# Supplementary Note: Side-Chain Replacements in a Nanobody Modelled Against the Chaperone Skp

## The target and its site

The target was the chaperone protein Skp from Vibrionaceae, possibly a single domain of it. Skp is a periplasmic chaperone that escorts unfolded outer-membrane proteins. The binder was a nanobody, a single antibody domain that contacts its target mainly through three loops, CDR1, CDR2 and CDR3. Residues in both chains are numbered sequentially along the sequences shown, so the nanobody numbers do not follow an antibody scheme.

Target sequence: MKPIIKAAGLSLAIISASFYATAAEAAQKVGYVATGPVLAQMAKKSNVSEKLRKEFKDRIAEVDRLRDRLEKGVEKLQRNGELMSEKERTKLQRELQALDADFKLKAKNLQEDQRKRGAEEERKLVVKLQKTIETIAKKEGYDMVINSQAVMFASPKDDLSEKVLKAVK

Starting nanobody sequence: EVQLVESGGGLVQPGGSLRLSCAASGFPFRLYDMSWVRQAPGKGLEWVSYISFDEGEKNYADSVKGRFTISRDNSKNTLYLQMNSLRAEDTASYYCAREPIGSNEPDVWGQGTLVTVSS

The predicted pose of the binder on its target:
């Protein structure tokens, strides 16, 4: 019985030691990125604002024209309304109602479409950022990269923001 | 003449509240988007909040989200900013700004109203 007891004791100790050694290797290398500021700089470099401004230029001009016509029509009604015949005033009021409806629809659709296009362009930048972070993390041996918004304290040496911004195309 | 006139600024203690008003005149207020912008002493302009012409969309800077509320009354041509839980870092001149729909850039500004948050 003595050899079996010794072998069993050693086997249990070895298993326990191996488990603790694996837990000790959980000392992970963690980096962080200021994703908001990096995304803003990426958008500036790719001229996303200029691209979107050009894309919506004609629709913005149309909404501006509708606003100008509404403003002029309301001013005409206020200035000259008592001097108009009932027929003339009713016609102008109907025209202004139709113009107001058209303005509201086109203004709302423009704003919704601008929001959608902005979100689409941001999504493209987020995908590019995620790929770049993964590449840098693998090259530099980082196990995890977190958003700096979640960081209360970390060493400046693990701030990957500038490396990521430089590497992103 | 197109005008934006801010009011309601003043001295307030941390944790206090203020309501800013912006009286608009000389243009069809209901046809424009509006925003609040602030400038802390010695610093650049910081966008604070935005409201669409039809009130269908409101947006806030992260620094003020949950504490500030933008609103408008198109019948009174007035823009508002309700500021709660004020902090020292909210000390700034606050400007009312008019935005043509779709431009995302103010074209008319007020003179501002000073908000000071101090013990």

The site lay on helices of the target and mixed two kinds of surface. Greasy side chains (V63, L70, V74, F103 and A107) sat among charged and polar ones (R67, E71, D100, K104, K108, Q111, Q114 and R115).

In the starting model, all three loops took part. In CDR1, binder P28 lay against target E71, R30 formed a salt bridge with D100 while sitting close to the like-charged K104, L31 packed among R67, L70 and F103, Y32 packed on and hydrogen-bonded to R67, and D33 hydrogen-bonded to Q111. In CDR2, Y50 hydrogen-bonded to Q111, F53 packed across F103, K104, A107 and Q111, and D54 and E57 formed salt bridges with K108 and R115. In CDR3, I101 packed against V63, F103, A107 and Q111, and the backbone of G102 hydrogen-bonded to Q114.

Every structure and every effect described here was computed from modelled interfaces; none was measured, and whether any of these designs binds is unknown. Each variant was compared with the current lead, meaning the best-ranked design up to that point.

## One position from each loop: 52, 102 and 31

The first variant carried S52->T in CDR2, and its predicted affinity increased. It became the current lead. Binder S52 had made only marginal contact with target Q111, and T52 did no more. The nearby Y50 even lost its hydrogen bond to Q111 in the new model. The listed contacts therefore do not explain the gain.

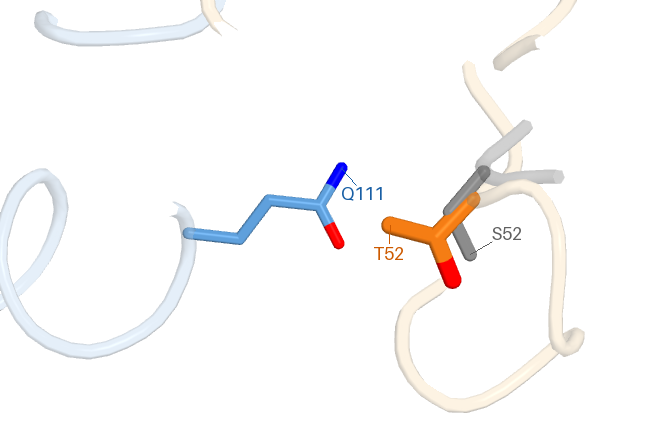
Close-up of S52->T, with the old side chain in gray, the new one in orange and target residue Q111 in blue. Here and below, any dashes link polar atoms that lie close in one sampled model; the text follows the consensus of the predictions, so the two can differ.

In CDR3, G102->R was modelled next, and predicted affinity decreased sharply, so the replacement was dropped. G102 has no side chain beyond a hydrogen, and its contribution was a backbone hydrogen bond to target Q114. With arginine there, the model could not place the nanobody reliably. A likely reason is that a long, charged side chain was hard to accommodate where there had been almost none.

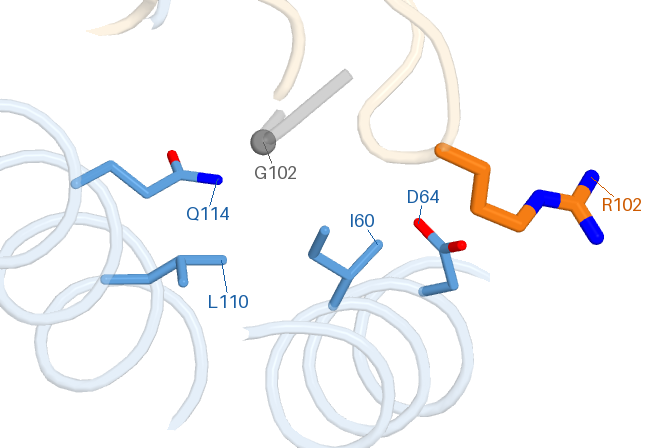
Close-up of G102->R, laid onto the earlier design's pose, with target residues I60, D64, L110 and Q114.

The replacement L31->D in CDR1 brought another large decrease in predicted affinity, and the lead was unchanged. Binder L31 had been buried against target L70, F103 and R67. The aspartate variant gave no dependable binding pose, so no replacement contacts can be described. Putting a charged group where a greasy one had met L70 and F103 probably cost more than any attraction to R67 could return.

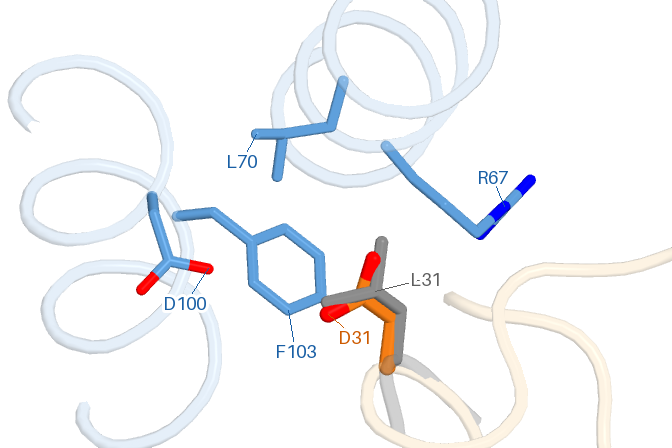
Close-up of L31->D, laid onto the earlier design's pose, with target residues R67, L70, D100 and F103.

## CDR2 and the start of CDR3: positions 54, 99, 53 and 52

With D54->Y, predicted affinity again decreased by a large margin, and D54 was retained. This CDR2 aspartate had formed a salt bridge with target K108. Tyrosine carries no negative charge to offer that lysine, and the modelled complex lost its well-defined arrangement. The loss of charge pairing is the simplest inference, although tyrosine's greater bulk may also have contributed.

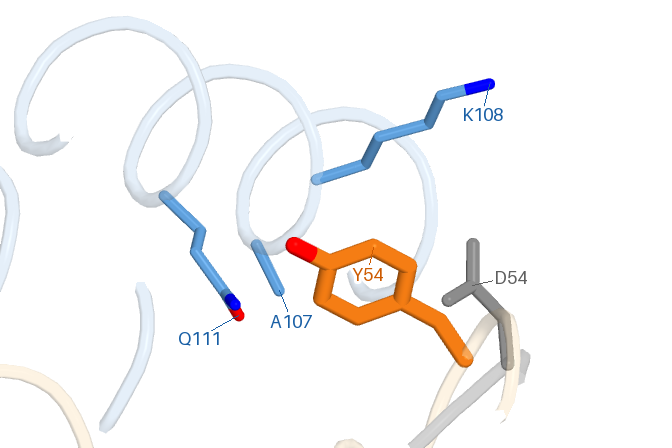
Close-up of D54->Y, with target residues A107, K108 and Q111.

E99->Q, near the start of CDR3, increased predicted affinity and was carried forward into the current lead. Binder E99 had only grazed target P3, and Q99 held no lasting contact with the target at all. The replacement removed a negative charge while keeping a side chain of similar size. Nothing in the contacts shows why that should have helped.

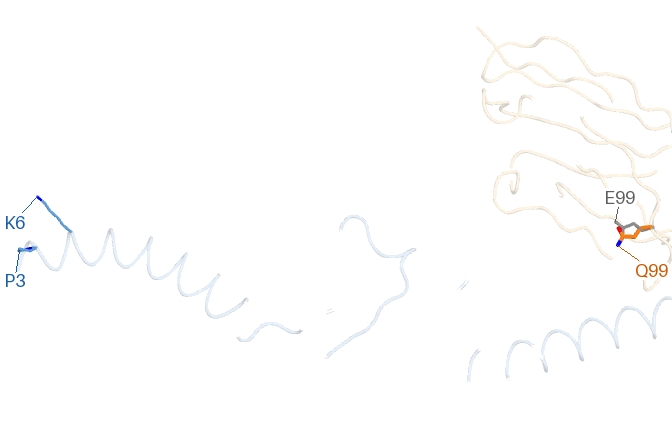
Close-up of E99->Q, with target residues P3 and K6.

The CDR2 replacement F53->L caused a large decrease in predicted affinity and was not kept. In the lead, binder F53 lay across target F103, K104 and A107. Leucine is also greasy, yet its variant did not yield a trustworthy pose. The inference is that hydrophobicity alone was not enough here, and that the larger, flat aromatic ring of phenylalanine covered this patch better.

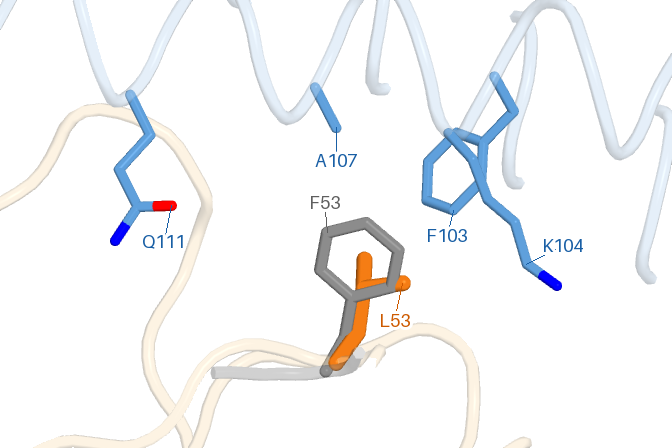
Close-up of F53->L, with target residues F103, K104, A107 and Q111.

Position 52 was then revisited with T52->I, and predicted affinity decreased plainly, though not drastically. Threonine stayed in the lead. T52 had brushed target Q111; I52 brushed both Q111 and K108. The isoleucine thus touched slightly more of the target without any benefit, and these weak contacts give no clear reason for the loss.

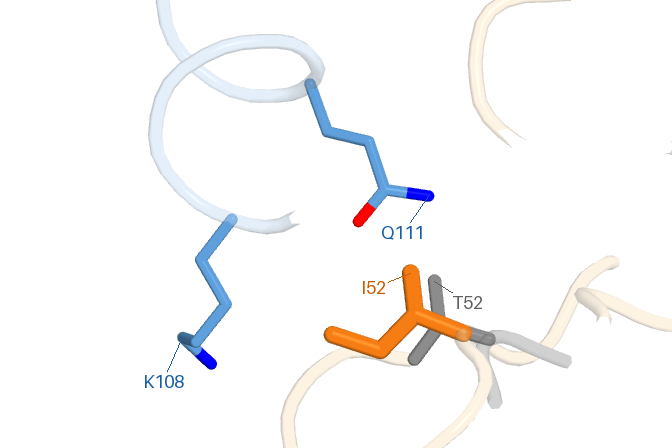
Close-up of T52->I, with target residues K108 and Q111.

## CDR1 and CDR2 across the helices: positions 32, 30, 52, 31 and 50

Y32->F in CDR1 lowered predicted affinity, again plainly rather than severely, and the lead kept its tyrosine. Binder Y32 had both packed on target R67 and hydrogen-bonded to it. Phenylalanine preserved the packing but, lacking the hydroxyl, lost the hydrogen bond. Because the two side chains are otherwise nearly identical, that lost polar contact is a reasonable explanation.

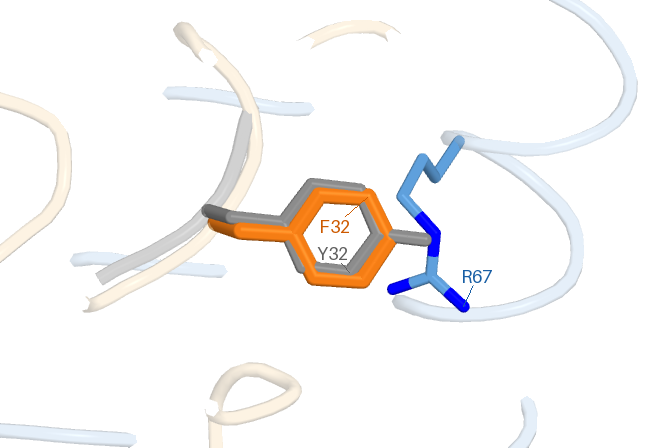
Close-up of Y32->F, with target residue R67.

For R30->Y, also in CDR1, the predicted decrease in affinity was large, and arginine was retained. Binder R30 had paired its positive charge with target D100, despite lying near the like-charged K104. Y30 still hydrogen-bonded to D100, and the neighbouring Y32 gained a hydrogen bond to target E71. Neither made up for the change, which suggests that a full positive charge facing D100 was worth more than a neutral polar contact.

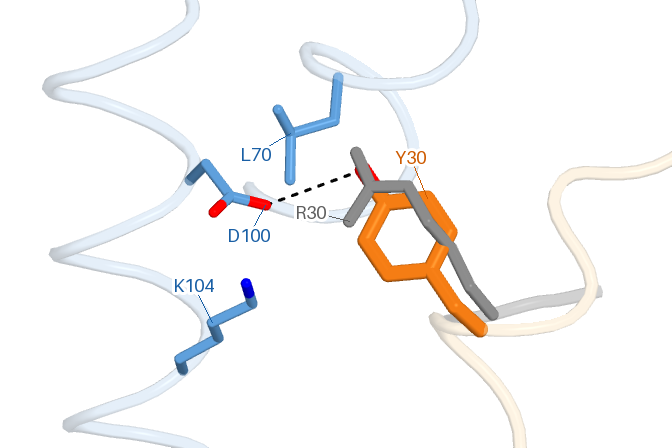
Close-up of R30->Y, with target residues L70, D100 and K104.

T52->W left predicted affinity essentially unchanged, and the lead remained as it was. Where T52 had made slight contact with target Q111, the much larger W52 packed against Q111 and E112. The added contact area brought no net gain. Across the side chains modelled at this position, neither size nor greasiness tracked the outcome in a simple way.

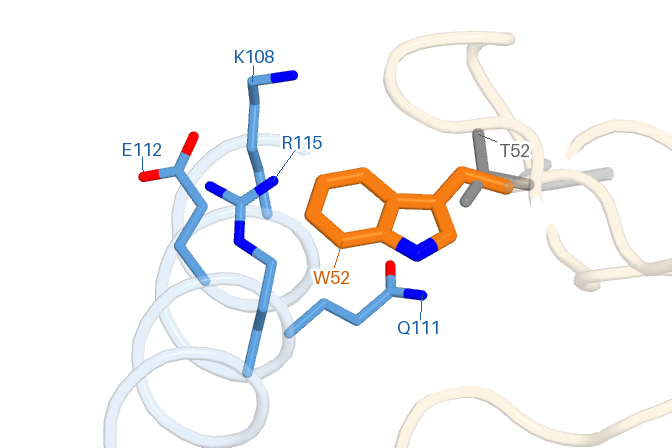
Close-up of T52->W, with target residues K108, Q111, E112 and R115.

A different side chain was then placed at position 31. L31->H produced a large decrease in predicted affinity and was rejected. Leucine's packing against target R67, L70 and F103 was no longer supported by a credible pose. Histidine has a ring of useful size, but it is far more polar than leucine, which probably suits the greasy surroundings of L70 and F103 poorly.

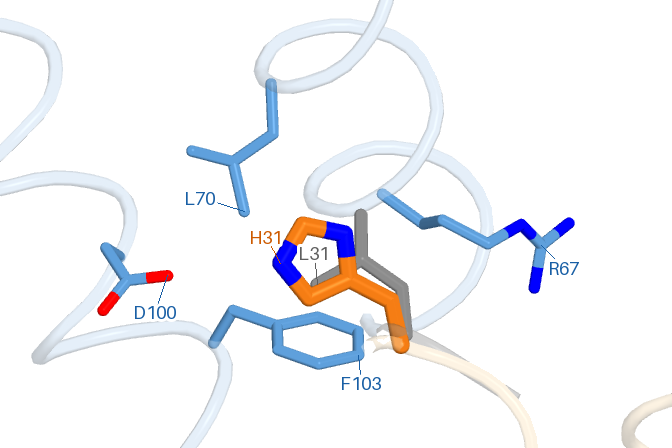
Close-up of L31->H, laid onto the earlier design's pose, with target residues R67, L70, D100 and F103.

L31->D was modelled a second time, now in a lead that also carried Q99. Predicted affinity once more decreased greatly, and leucine stayed. The same packing against target R67, L70 and F103 was at stake, and once more the variant had no pose that could be relied on. The repeat supports the earlier inference that a charged side chain is unsuitable at this greasy contact.

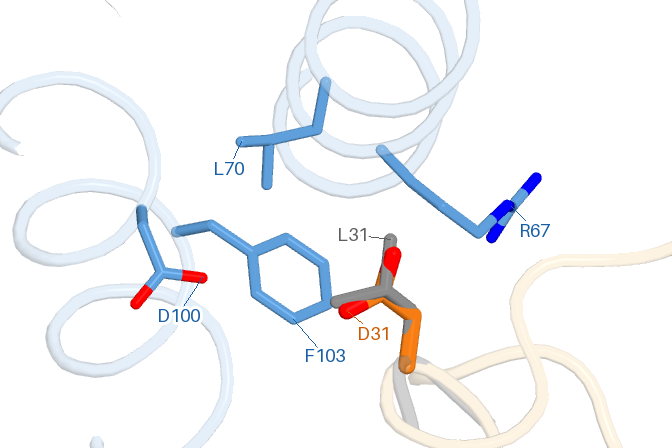
Close-up of L31->D in the later lead, laid onto the earlier design's pose, with target residues R67, L70, D100 and F103.

Y50->I in CDR2 made no appreciable difference to predicted affinity, and Y50 was left in place. By this stage Y50 no longer hydrogen-bonded to target Q111 and made only passing contact with it. I50 had no stable contact with the target. Little was there to lose, which fits the neutral result.

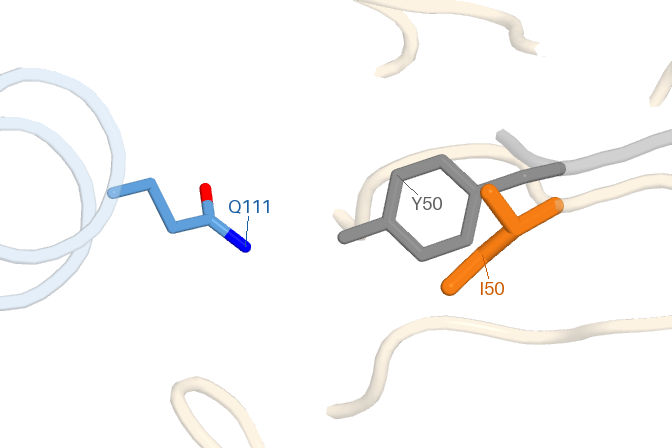
Close-up of Y50->I, with target residue Q111.

## The outer part of CDR1: positions 28 and 32

P28->L increased predicted affinity, and the variant became the current lead. Binder P28 had packed only on target E71. L28 kept that contact and extended to L70 and V74, while Y32 gained a hydrogen bond to E71 alongside the one it already made to R67. The greasy match between leucine and L70 and V74 probably contributed, though its share cannot be separated from that of the new Y32 contact.

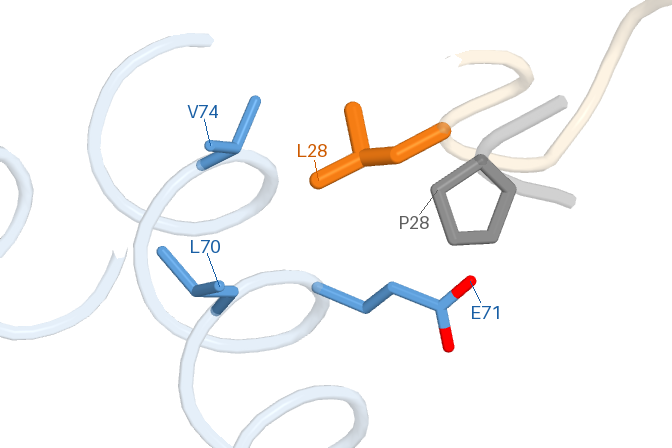
Close-up of P28->L, with target residues L70, E71 and V74.

In this new lead, Y32->K caused predicted affinity to decrease heavily, and the tyrosine was kept. Y32 now hydrogen-bonded to both R67 and E71 of the target and packed on R67. Lysine could in principle have attracted the acidic E71, but no convincing pose emerged. Its positive charge close to R67, together with the loss of the aromatic ring, is a plausible cause.

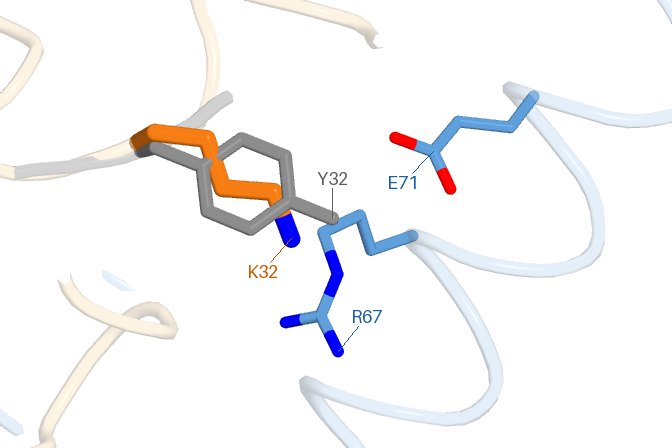
Close-up of Y32->K, laid onto the earlier design's pose, with target residues R67 and E71.

## The CDR3 contact: positions 100 and 101

P100->H had almost no effect on predicted affinity, and proline remained in the lead. P100 had barely met target R67, whereas H100 packed on and hydrogen-bonded to both D64 and R67. Y32 also came to pack on E71, and T52 on Q111. The model shows a visibly richer interface without a matching gain, and the contacts do not reveal what offset it.

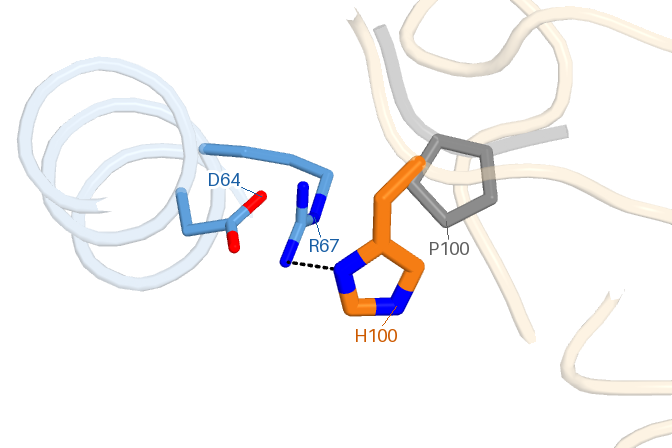
Close-up of P100->H, with target residues D64 and R67.

I101->V likewise left predicted affinity about level, and isoleucine was retained. Binder I101 had packed against target V63, F103, A107 and Q111. The slightly smaller valine kept all of these neighbours except F103. Both side chains are compact and greasy, which may be why the exchange was tolerated.

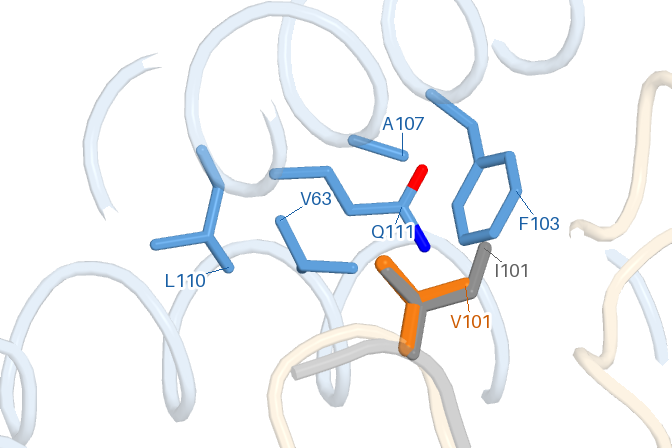
Close-up of I101->V, with target residues V63, F103, A107, L110 and Q111.

## The resulting design

The best design overall was the starting nanobody carrying S52->T/E99->Q/P28->L. Its predicted affinity was far higher than that of the starting design, and its modelled interface was confident.

Sequence of the best design: EVQLVESGGGLVQPGGSLRLSCAASGFLFRLYDMSWVRQAPGKGLEWVSYITFDEGEKNYADSVKGRFTISRDNSKNTLYLQMNSLRAEDTASYYCARQPIGSNEPDVWGQGTLVTVSS

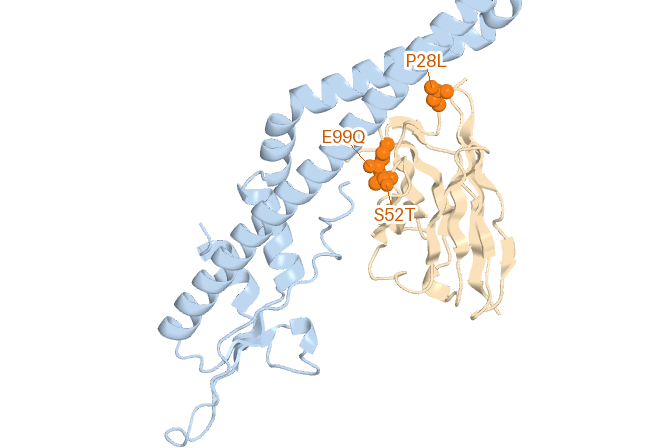
The whole complex, with the target in pale blue, the binder in pale orange and the side chains that differ from the start shown as orange spheres.

## What this target wants from a binder

The predictions favor a nanobody that matches the mixed character of these helices: greasy side chains against the greasy patches, and charges placed opposite their partners. L31 and F53 carried much of the greasy contact. At position 31, both aspartate and histidine were strongly disfavored, so leucine beside target L70 and F103 is the safer choice. At position 53 the aromatic ring appears to matter, since even leucine fell far short. Position 101 accepted either isoleucine or valine, and leucine at position 28 was favored for its reach to L70 and V74.

Among the charged positions, R30 opposite target D100 and D54 opposite K108 are best kept, as neutral tyrosine was heavily penalized at both. Position 32 calls for tyrosine, which combines an aromatic face with a polar group: phenylalanine lost some predicted affinity and lysine much more. Glycine is advisable at position 102, where arginine was the only alternative modelled. D33 and E57 made polar or charged contacts throughout but were never varied, so their importance is untested.

Positions 50, 52, 99 and 100 are less instructive. Threonine at 52 and glutamine at 99 were favored for reasons the contacts do not show, and the new contacts made by W52 and H100 brought no gain. The predictions therefore advise against judging a replacement by added contacts alone, and against putting charged or strongly polar groups into the greasy contacts, bulk at G102, or unpaired positive charge beside R67.